User: A phenylalanine sits between aspartates on a helix of my target, the BRCT domain of rice replication factor C subunit 1. What does an antibody Fv need to bind there?

Target: GAPDCLTGLTFVISGTLDSLEREEATDLIKRYGGRVTGSISKKTNYLLADEDVGGVKSNKAKELGVPFLTEDGLFDMIRKSKPAKATVAKH

Starting Fv: VH: QVQLVQSGAEVKKPGASVKVSCKASGYTFTFKRIHWVRQAPGQGLEWMGYIFSFFDSTKYNEKFKGKATMTSDTSASTAYMELSSLRSDDTAVYYCARLRRIRPSFGYWGQGTTVTVSS VL: DIVMTQSPSTLSASVGDRVTITCKASQSISSDLAWYQQKPGKAPKLLISDATYLQSGVPSRFSGSGSGTEFTLTISSLQPDDFATYFCQQSLGLPWTFGQGTKLEIK

Predicted starting complex, target first:
């Protein structure tokens, strides 16, 4: 996937993810240009969660209209993006 | 529906090698680890390791380093395990397995591949 | 490695019996324990995860309990389909390890 495909996107991680530890998911998001914060705000683009158990973060996300993203969804965003260098190299 | 379908039984002589396949369907292959578990005749289960194709990474139980090599072909959604320098005590059923959720509990199993090593 | 020890190794019982199988860990594994059922020639089937969580499609006569170092699988009223070998598995630390198995036989 493109090395900056998550640039401009802010994520909050909630609960336990299917394949990655919280720190691994944080590192993955940062590697692809995204930010991870500890609390939901109007600037949050996705609540990254594989469970919706009605916790504080989940309820806040629903209140502010922050969409949920599963871990598979995150992997899909990264996998489906095209590398910027590869695109440029083919002019 | 998640399915893991393994290659058929193999009979090998000592010193040979064998490559067992595990074709996955019902999910995106690269997003989940494929684990390998062995069971010698009349014995319990031993975790051998996993491959995680998203990162091209493997983790081996130290007991099987040098014996087992785990690879995958993401275009075929297939994991492989090769056993080298086979001995009679490598005779076992070899399973591929996948976690049902993040909890390390194997909810999906292949049907098993019997490898028999005899002279 | 965390050693998982099951008892008994073989258990003879009759249809309708309440049976218990015990699994002991060589160190605390919190609740990171699974139970599997295996019939001859078949792959293991997951019964219980996280010590107590019954998997979908598993009969309610199966239950799990315990935490730390001692865990129990209970079948409240044994049925003919329950004669099999049972394994516990710890998932706290790599390498993940299994108990040696308990063969449940018809009396």
């Amino acid at each position: 996937g493109a090395p900056d495909c998550l640039t401009g996107l802010t994520f909050v991680i909630s609960g336990t993810l299917d394949s990655l530890e919280r720190e691994e998911a944080t590192d993955l998001i940062k590697r692809y240009g995204g930010r991870v914060t500890g609390s939901i705000s109007k600037k949050t683009n996705y609540l990254l969660a594989d469970e919706d158990v009605g916790g504080v973060k989940s309820n806040k996300a629903k209140e502010l209209g922050v969409p949920f993203l599963t871990e598979d969804g995150l992997f899909d965003m990264i996998r489906k993006s095209k590398p910027a260098k590869a695109t440029v190299a083919k002019h | 529906q998640v399915q893991l379908v393994q290659s058929g039984a193999e009979v090998k002589k000592p010193g040979a090698s064998v490559k067992v396949s595990c074709k996955a369907s019902g999910y995106t292959f690269t997003f989940k680890r494929i684990h390998w578990v062995r069971q010698a005749p009349g014995q319990g289960l031993e975790w051998m390791g996993y491959i995680f194709s998203f990162f091209d990474s493997t983790k081996y139980n130290e007991k099987f380093k040098g014996k087992a090599t785990m690879t995958s072909d993401t275009s075929a959604s297939t994991a492989y395990m090769e056993l080298s320098s086979l001995r009679s005590d490598d005779t076992a059923v070899y399973y591929c397995a996948r976690l049902r959720r993040i909890r390390p509990s194997f909810g999906y199993w292949g049907q098993g591949t019997t490898v028999t090593v005899s002279s | 490695d965390i050693v998982m020890t099951q008892s008994p190794s073989t258990l003879s019982a009759s249809v309708g019996d309440r049976v218990t199988i015990t699994c002991k860990a060589s160190q605390s594994i919190s609740s990171d324990l699974a139970w599997y059922q295996q019939k001859p020639g078949k792959a293991p089937k997951l019964l219980i995860s996280d010590a107590t969580y019954l998997q979908s499609g598993v009969p309610s006569r199966f239950s799990g309990s315990g935490s730390g170092t001692e865990f129990t699988l209970t079948i409240s009223s044994l049925q003919p389909d329950d004669f099999a070998t049972y394994f516990c598995q710890q998932s706290l630390g790599l390498p993940w390890t299994f108990g040696q198995g308990t063969k449940l036989e018809i009396k």

Reply: Every structure and outcome here comes from prediction, and none from measurement. That residue is Phe75, and the site also takes in a loop from Thr16 to Glu21. Target residues have no prefix, while H: and L: mark the heavy and light chains, each numbered sequentially. Each step is compared with the reference, the best design so far.

User: H:Ile102 in CDR-H3 rests against Thr16, Leu17 and Asp18. If the reference acquires H:isoleucine 102 to serine, which way would binding move?

Reply: Probably nowhere; the prediction stays flat. Serine keeps the backbone hydrogen bond to Asp18 and adds one to Leu17's backbone, perhaps offsetting the lost packing.

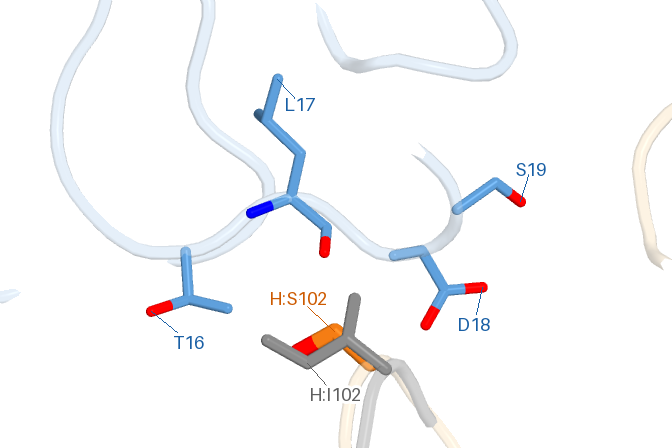
H:isoleucine 102 to serine, old side chain gray and new orange, with the target's Thr16 to Ser19 in blue. Throughout, dashed lines are the polar contacts of just the one model drawn; the text goes by what most predictions agree on, which may be fewer bonds.

User: H:Lys32 forms salt bridges with Asp18 and Asp72, and H:Phe52 grazes Ser19, Leu20 and Phe75. Would H:lysine 32 to arginine with H:phenylalanine 52 to isoleucine make binding worse or better?

Reply: Far worse, by prediction. The variant has no reliable placement, and neither change can be blamed alone.

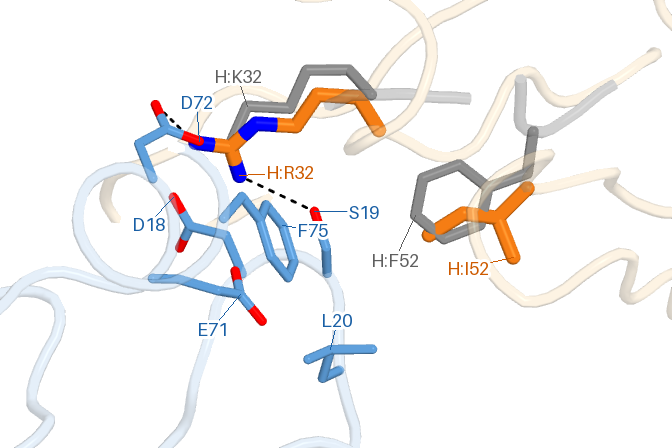
H:lysine 32 to arginine and H:phenylalanine 52 to isoleucine, with Asp18, Asp72 and Phe75.

User: H:Phe54 in CDR-H2 lies against Phe75 and Ile78. What would you expect from H:phenylalanine 54 to tyrosine plus H:isoleucine 102 to serine?

Reply: I would expect weaker binding, and the pose is uncertain. Serine alone is neutral, which implicates tyrosine; its hydroxyl may suit this hydrophobic patch poorly.

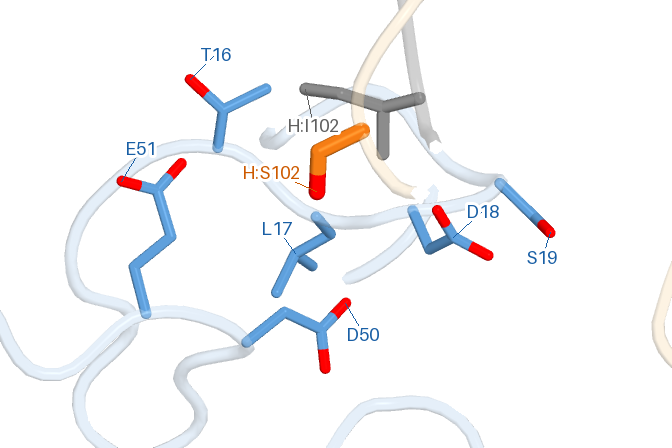
H:isoleucine 102 to serine, overlaid on the reference pose, with Thr16, Leu17 and Asp18.

User: H:Arg101 only brushes Asp18, Asp50 and Glu51. Does H:arginine 101 to alanine push affinity up or down?

Reply: Down, in the prediction, with no dependable pose. Arginine may attract those three carboxylates even without close contact.

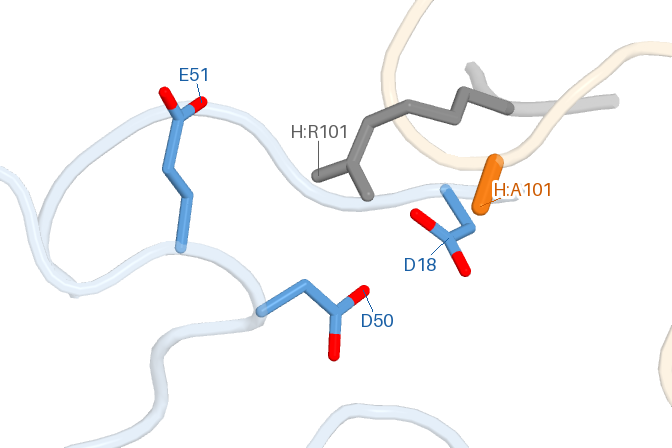
H:arginine 101 to alanine, with Asp18, Asp50 and Glu51.

User: H:Thr28 in CDR-H1 just reaches Arg79. How does H:threonine 28 to glutamate fare together with H:lysine 32 to phenylalanine, at the salt-bridging position?

Reply: It is predicted to fare far worse, without a settled pose. Both changes make the loop more negative near an acidic surface, but their effects cannot be separated.

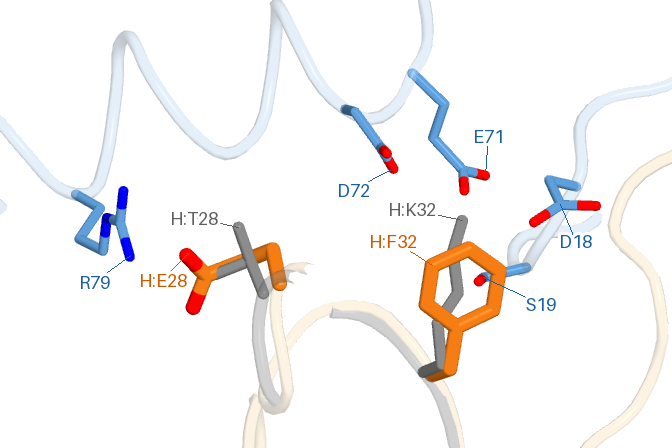
H:threonine 28 to glutamate and H:lysine 32 to phenylalanine, overlaid on the reference pose, with Asp18, Asp72 and Arg79.

User: H:Pro104 in CDR-H3 makes no consistent contact. Does H:proline 104 to lysine strengthen or weaken the complex?

Reply: It strengthens the modelled complex, and this variant becomes the reference. Lysine forms a salt bridge with Glu21, a likely source of the gain.

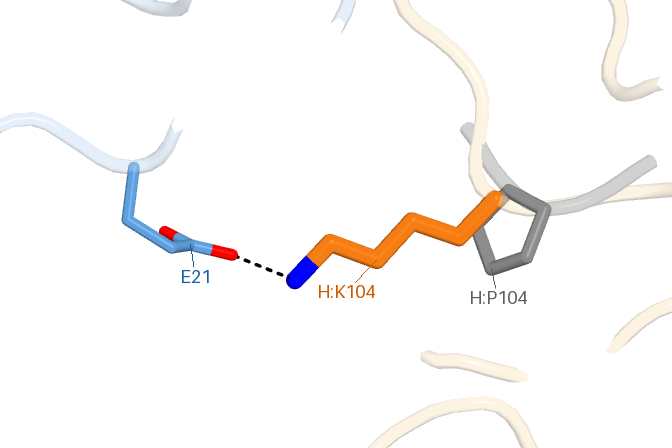
H:proline 104 to lysine, with Glu21.

User: H:Arg33 hydrogen-bonds to Ser19's backbone and now pairs with Glu24, while H:Arg100 has no regular partner. Where would H:arginine 33 to glutamine with H:arginine 100 to asparagine move binding?

Reply: Sharply downward, the prediction says, leaving no trustworthy pose. Losing two positive charges plausibly hurts at this acidic site, though each one's share is unknown.

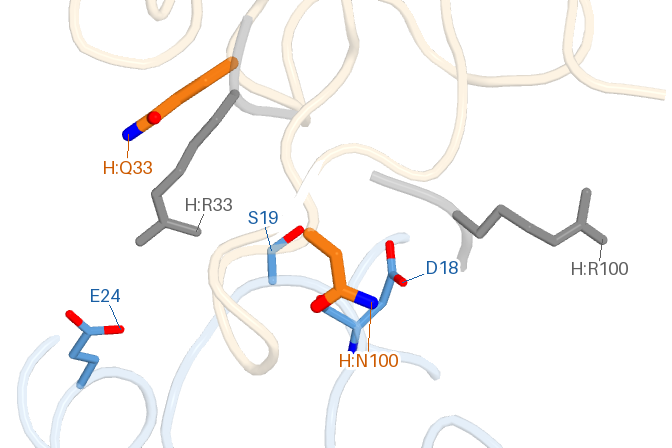
H:arginine 33 to glutamine and H:arginine 100 to asparagine, with Asp18, Ser19 and Glu24.

User: Would H:lysine 32 to tyrosine alone, replacing the partner of Asp18 and Asp72, make binding worse or better?

Reply: Worse, as computed. The ring leans on Asp18 and Ser19, which apparently cannot make up for the salt bridges.

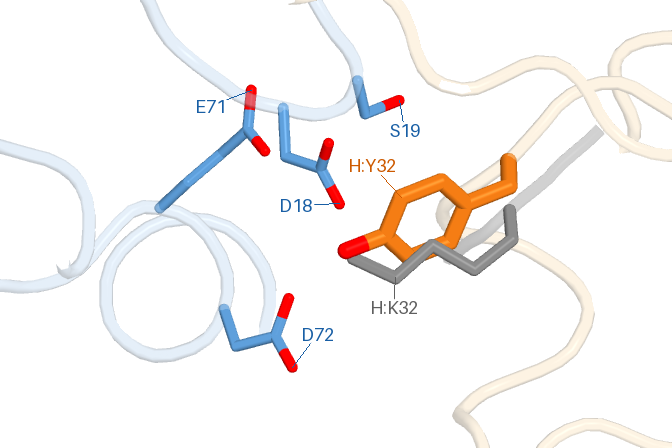
H:lysine 32 to tyrosine, with Asp18, Ser19 and Asp72.

User: What would H:arginine 33 to serine do, at the contact with Ser19 and Glu24?

Reply: It is expected to weaken binding greatly. No clear pose emerges; serine is uncharged and probably too short to reach either partner.

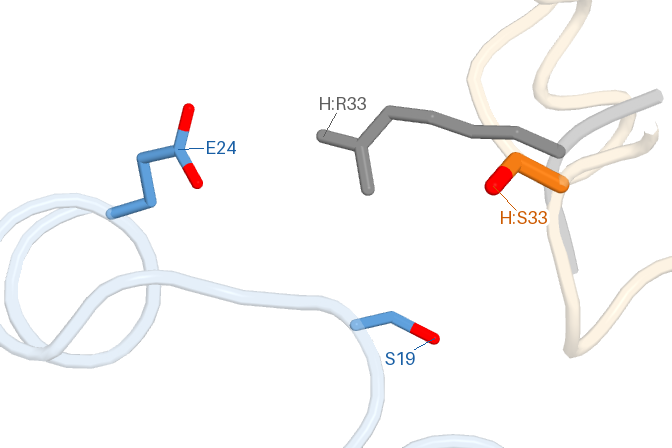
H:arginine 33 to serine, with Ser19 and Glu24.

User: H:Ile102 now touches Thr16, Asp18 and Asp50. In your opinion, does H:isoleucine 102 to glycine push affinity up or down?

Reply: Neither direction, it seems from the prediction. The backbone bond to Asp18 survives. H:Arg100 and H:Arg103 pair with Glu51 and H:Lys104 meets Thr16, perhaps compensating for the missing side chain and for H:Phe54 leaving Ile78.

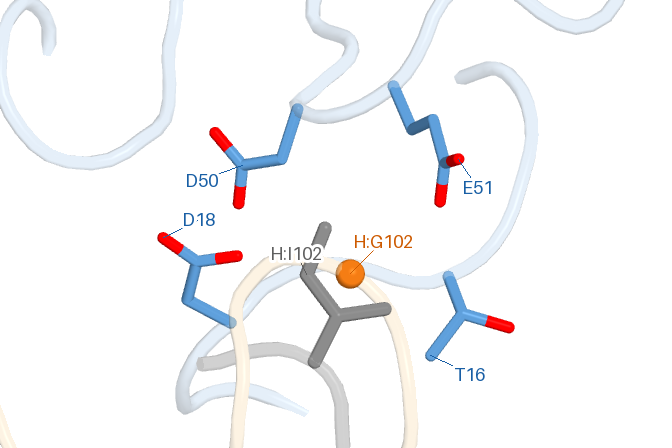
H:isoleucine 102 to glycine, with Thr16, Asp18, Asp50 and Glu51.

User: At that same spot, how does H:isoleucine 102 to histidine fare against the reference?

Reply: About equally, as modelled. Histidine contacts Asp50 and Glu51 and hydrogen-bonds to Asp50's backbone, while H:Lys32 loses its Asp18 bridge. The bond from this position's backbone to Asp18 persists, and may matter more than the side chain.

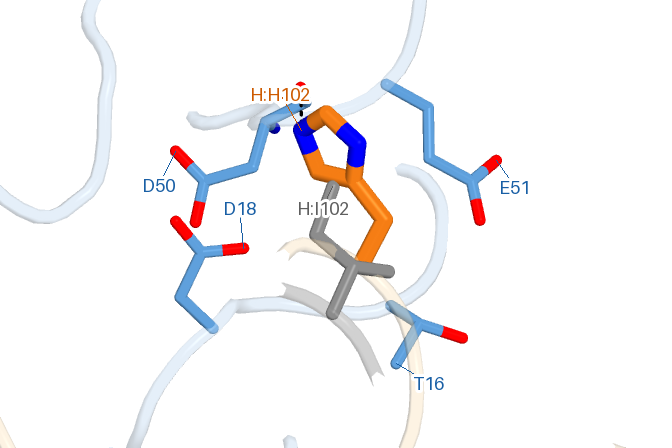
H:isoleucine 102 to histidine, with Asp18, Asp50 and Glu51.

User: Take H:threonine 28 to valine, near Arg79, with H:arginine 33 to tyrosine, at Ser19 and Glu24. Does the pair strengthen or weaken the complex?

Reply: It weakens the predicted complex. Valine still skims Arg79, tyrosine merely rests on Ser19, and H:Lys104 loses Glu21. The missing polar contacts are a plausible cause, though neither change is isolated.

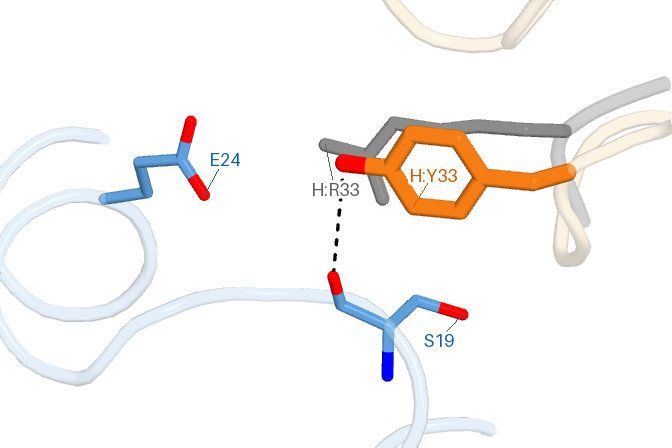
H:arginine 33 to tyrosine, with Ser19 and Glu24.

User: If the reference acquires only H:threonine 28 to aspartate, at that glancing contact with Arg79, which way would binding move?

Reply: Steeply downward, most likely, and the predicted pose is unreliable. The contacts don't explain this, since an acid near arginine looks favorable.

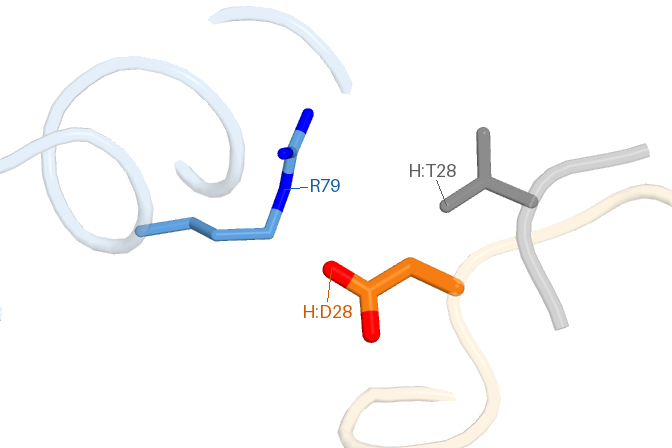
H:threonine 28 to aspartate, with Arg79.

User: Would H:phenylalanine 54 to isoleucine, against Phe75 and Ile78, make binding worse or better?

Reply: Much worse in the prediction, with no convincing placement. Taken with the tyrosine variant, this suggests a need for a ring that is both flat and nonpolar.

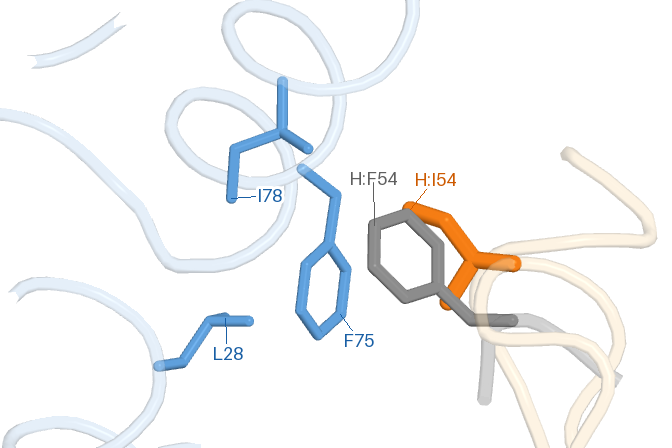
H:phenylalanine 54 to isoleucine, with Leu28, Phe75 and Ile78.

User: H:Thr30 has no lasting contact with the target. What would you expect H:threonine 30 to alanine to do, if anything?

Reply: Probably strengthen binding, the prediction says, so alanine joins the reference. It makes no steady contact either; H:Phe55 gains Phe75, and H:Lys32 loses its Asp18 bridge. Any benefit seems indirect, possibly through the shape of CDR-H1.

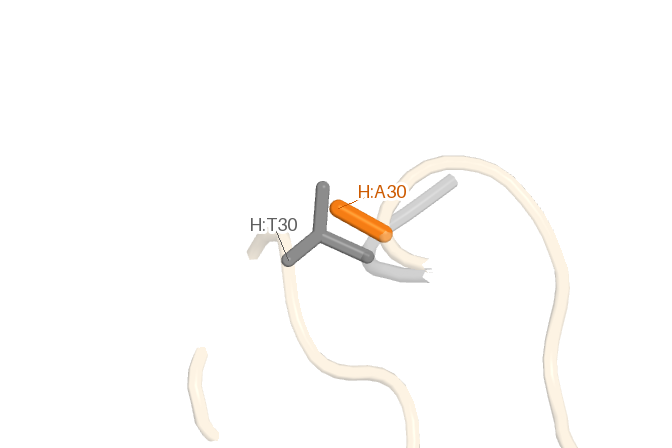
H:threonine 30 to alanine, with no target residue near enough to draw.

User: H:Phe31 nestles among Asp72, Phe75, Asp76 and Arg79, its backbone bonded to Ser19. Does H:phenylalanine 31 to glutamate push affinity up or down?

Reply: Far down, as computed. Glutamate pairs with Arg79 but sits close to the negative Asp72. The pose shifts, and despite new salt bridges elsewhere, H:Phe52 and H:Phe55 lose Phe75 and H:Phe54 loses Ile78. Repulsion and lost packing probably outweigh the gains.

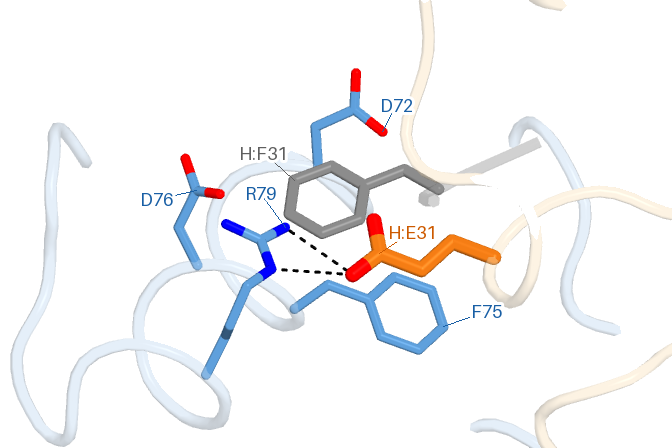
H:phenylalanine 31 to glutamate, with Asp72, Phe75, Asp76 and Arg79.

User: With H:Phe31 still on that helix and H:Ile102 touching Thr16, Asp50 and Glu51, how does H:phenylalanine 31 to tyrosine plus H:isoleucine 102 to serine fare?

Reply: It is predicted to fare better, and both changes enter the reference. Tyrosine keeps the ring contacts and adds hydrogen bonds to Asp76 and Arg79, while serine touches Thr16 and retains the Asp18 bond. Serine alone is neutral in the starting design, so tyrosine is the likelier cause.

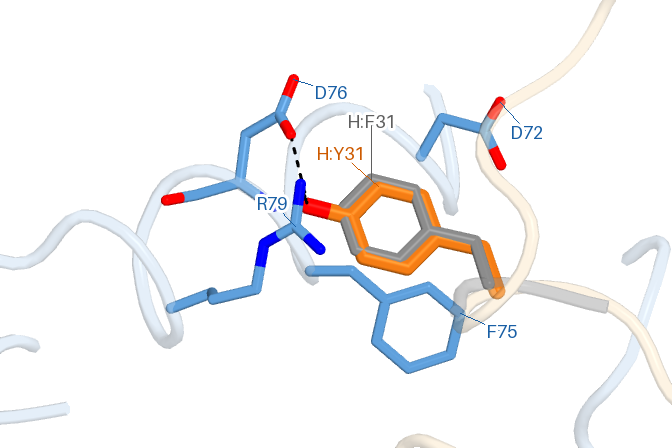
H:phenylalanine 31 to tyrosine, with Asp72, Phe75, Asp76 and Arg79.

User: Given those ring contacts and hydrogen bonds, does H:tyrosine 31 to glutamate strengthen or weaken the complex?

Reply: It greatly weakens the modelled complex. Glutamate again pairs with Arg79, but the binder shifts, the backbone bond to Ser19 goes, and H:Phe54 and H:Phe55 lose Ile78 and Phe75 respectively. A ring here seems to keep the neighboring contacts in place.

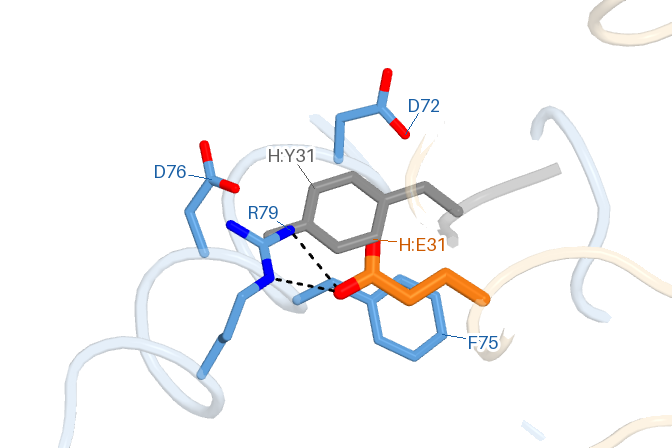
H:tyrosine 31 to glutamate, with Asp72, Phe75, Asp76 and Arg79.

User: Which design comes out best, and what does this target want?

Reply: The best carries H:Ala30, H:Tyr31, H:Ser102 and H:Lys104, with the light chain unchanged. It is predicted to bind far better than the start, with moderate confidence in its interface.

Its sequence: VH: QVQLVQSGAEVKKPGASVKVSCKASGYTFAYKRIHWVRQAPGQGLEWMGYIFSFFDSTKYNEKFKGKATMTSDTSASTAYMELSSLRSDDTAVYYCARLRRSRKSFGYWGQGTTVTVSS VL: DIVMTQSPSTLSASVGDRVTITCKASQSISSDLAWYQQKPGKAPKLLISDATYLQSGVPSRFSGSGSGTEFTLTISSLQPDDFATYFCQQSLGLPWTFGQGTKLEIK

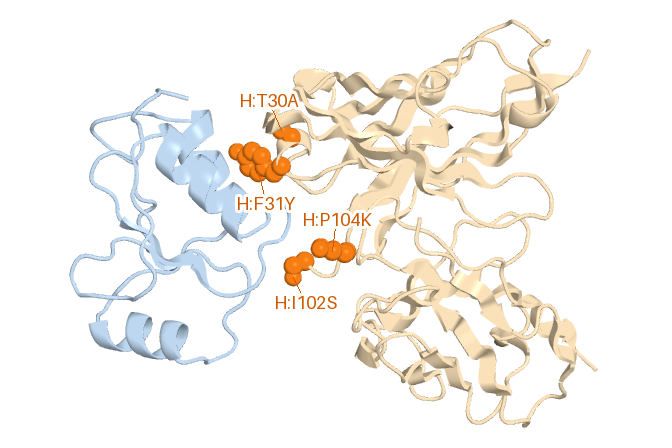
The whole final complex, target pale blue and binder pale orange, with side chains that differ from the start as orange spheres.

The predictions favor aromatic rings around Phe75: tyrosine at H:31, where it can also hydrogen-bond, and phenylalanine at H:54. H:Phe52 and H:Phe55 cover Leu20, though neither is varied alone. They also favor positive charges facing the acids, with H:Lys32 at Asp72, H:Lys104 at Glu21, H:Arg101 near the acidic loops, and H:Arg33 reaching Ser19's backbone and sometimes Glu24. Alanine is preferred to threonine at H:30, while H:102 accepts varied side chains, all keeping the backbone bond to Asp18. The predictions argue against acids at H:28 or H:31, against giving up the ring at H:54, and against removing those positive charges.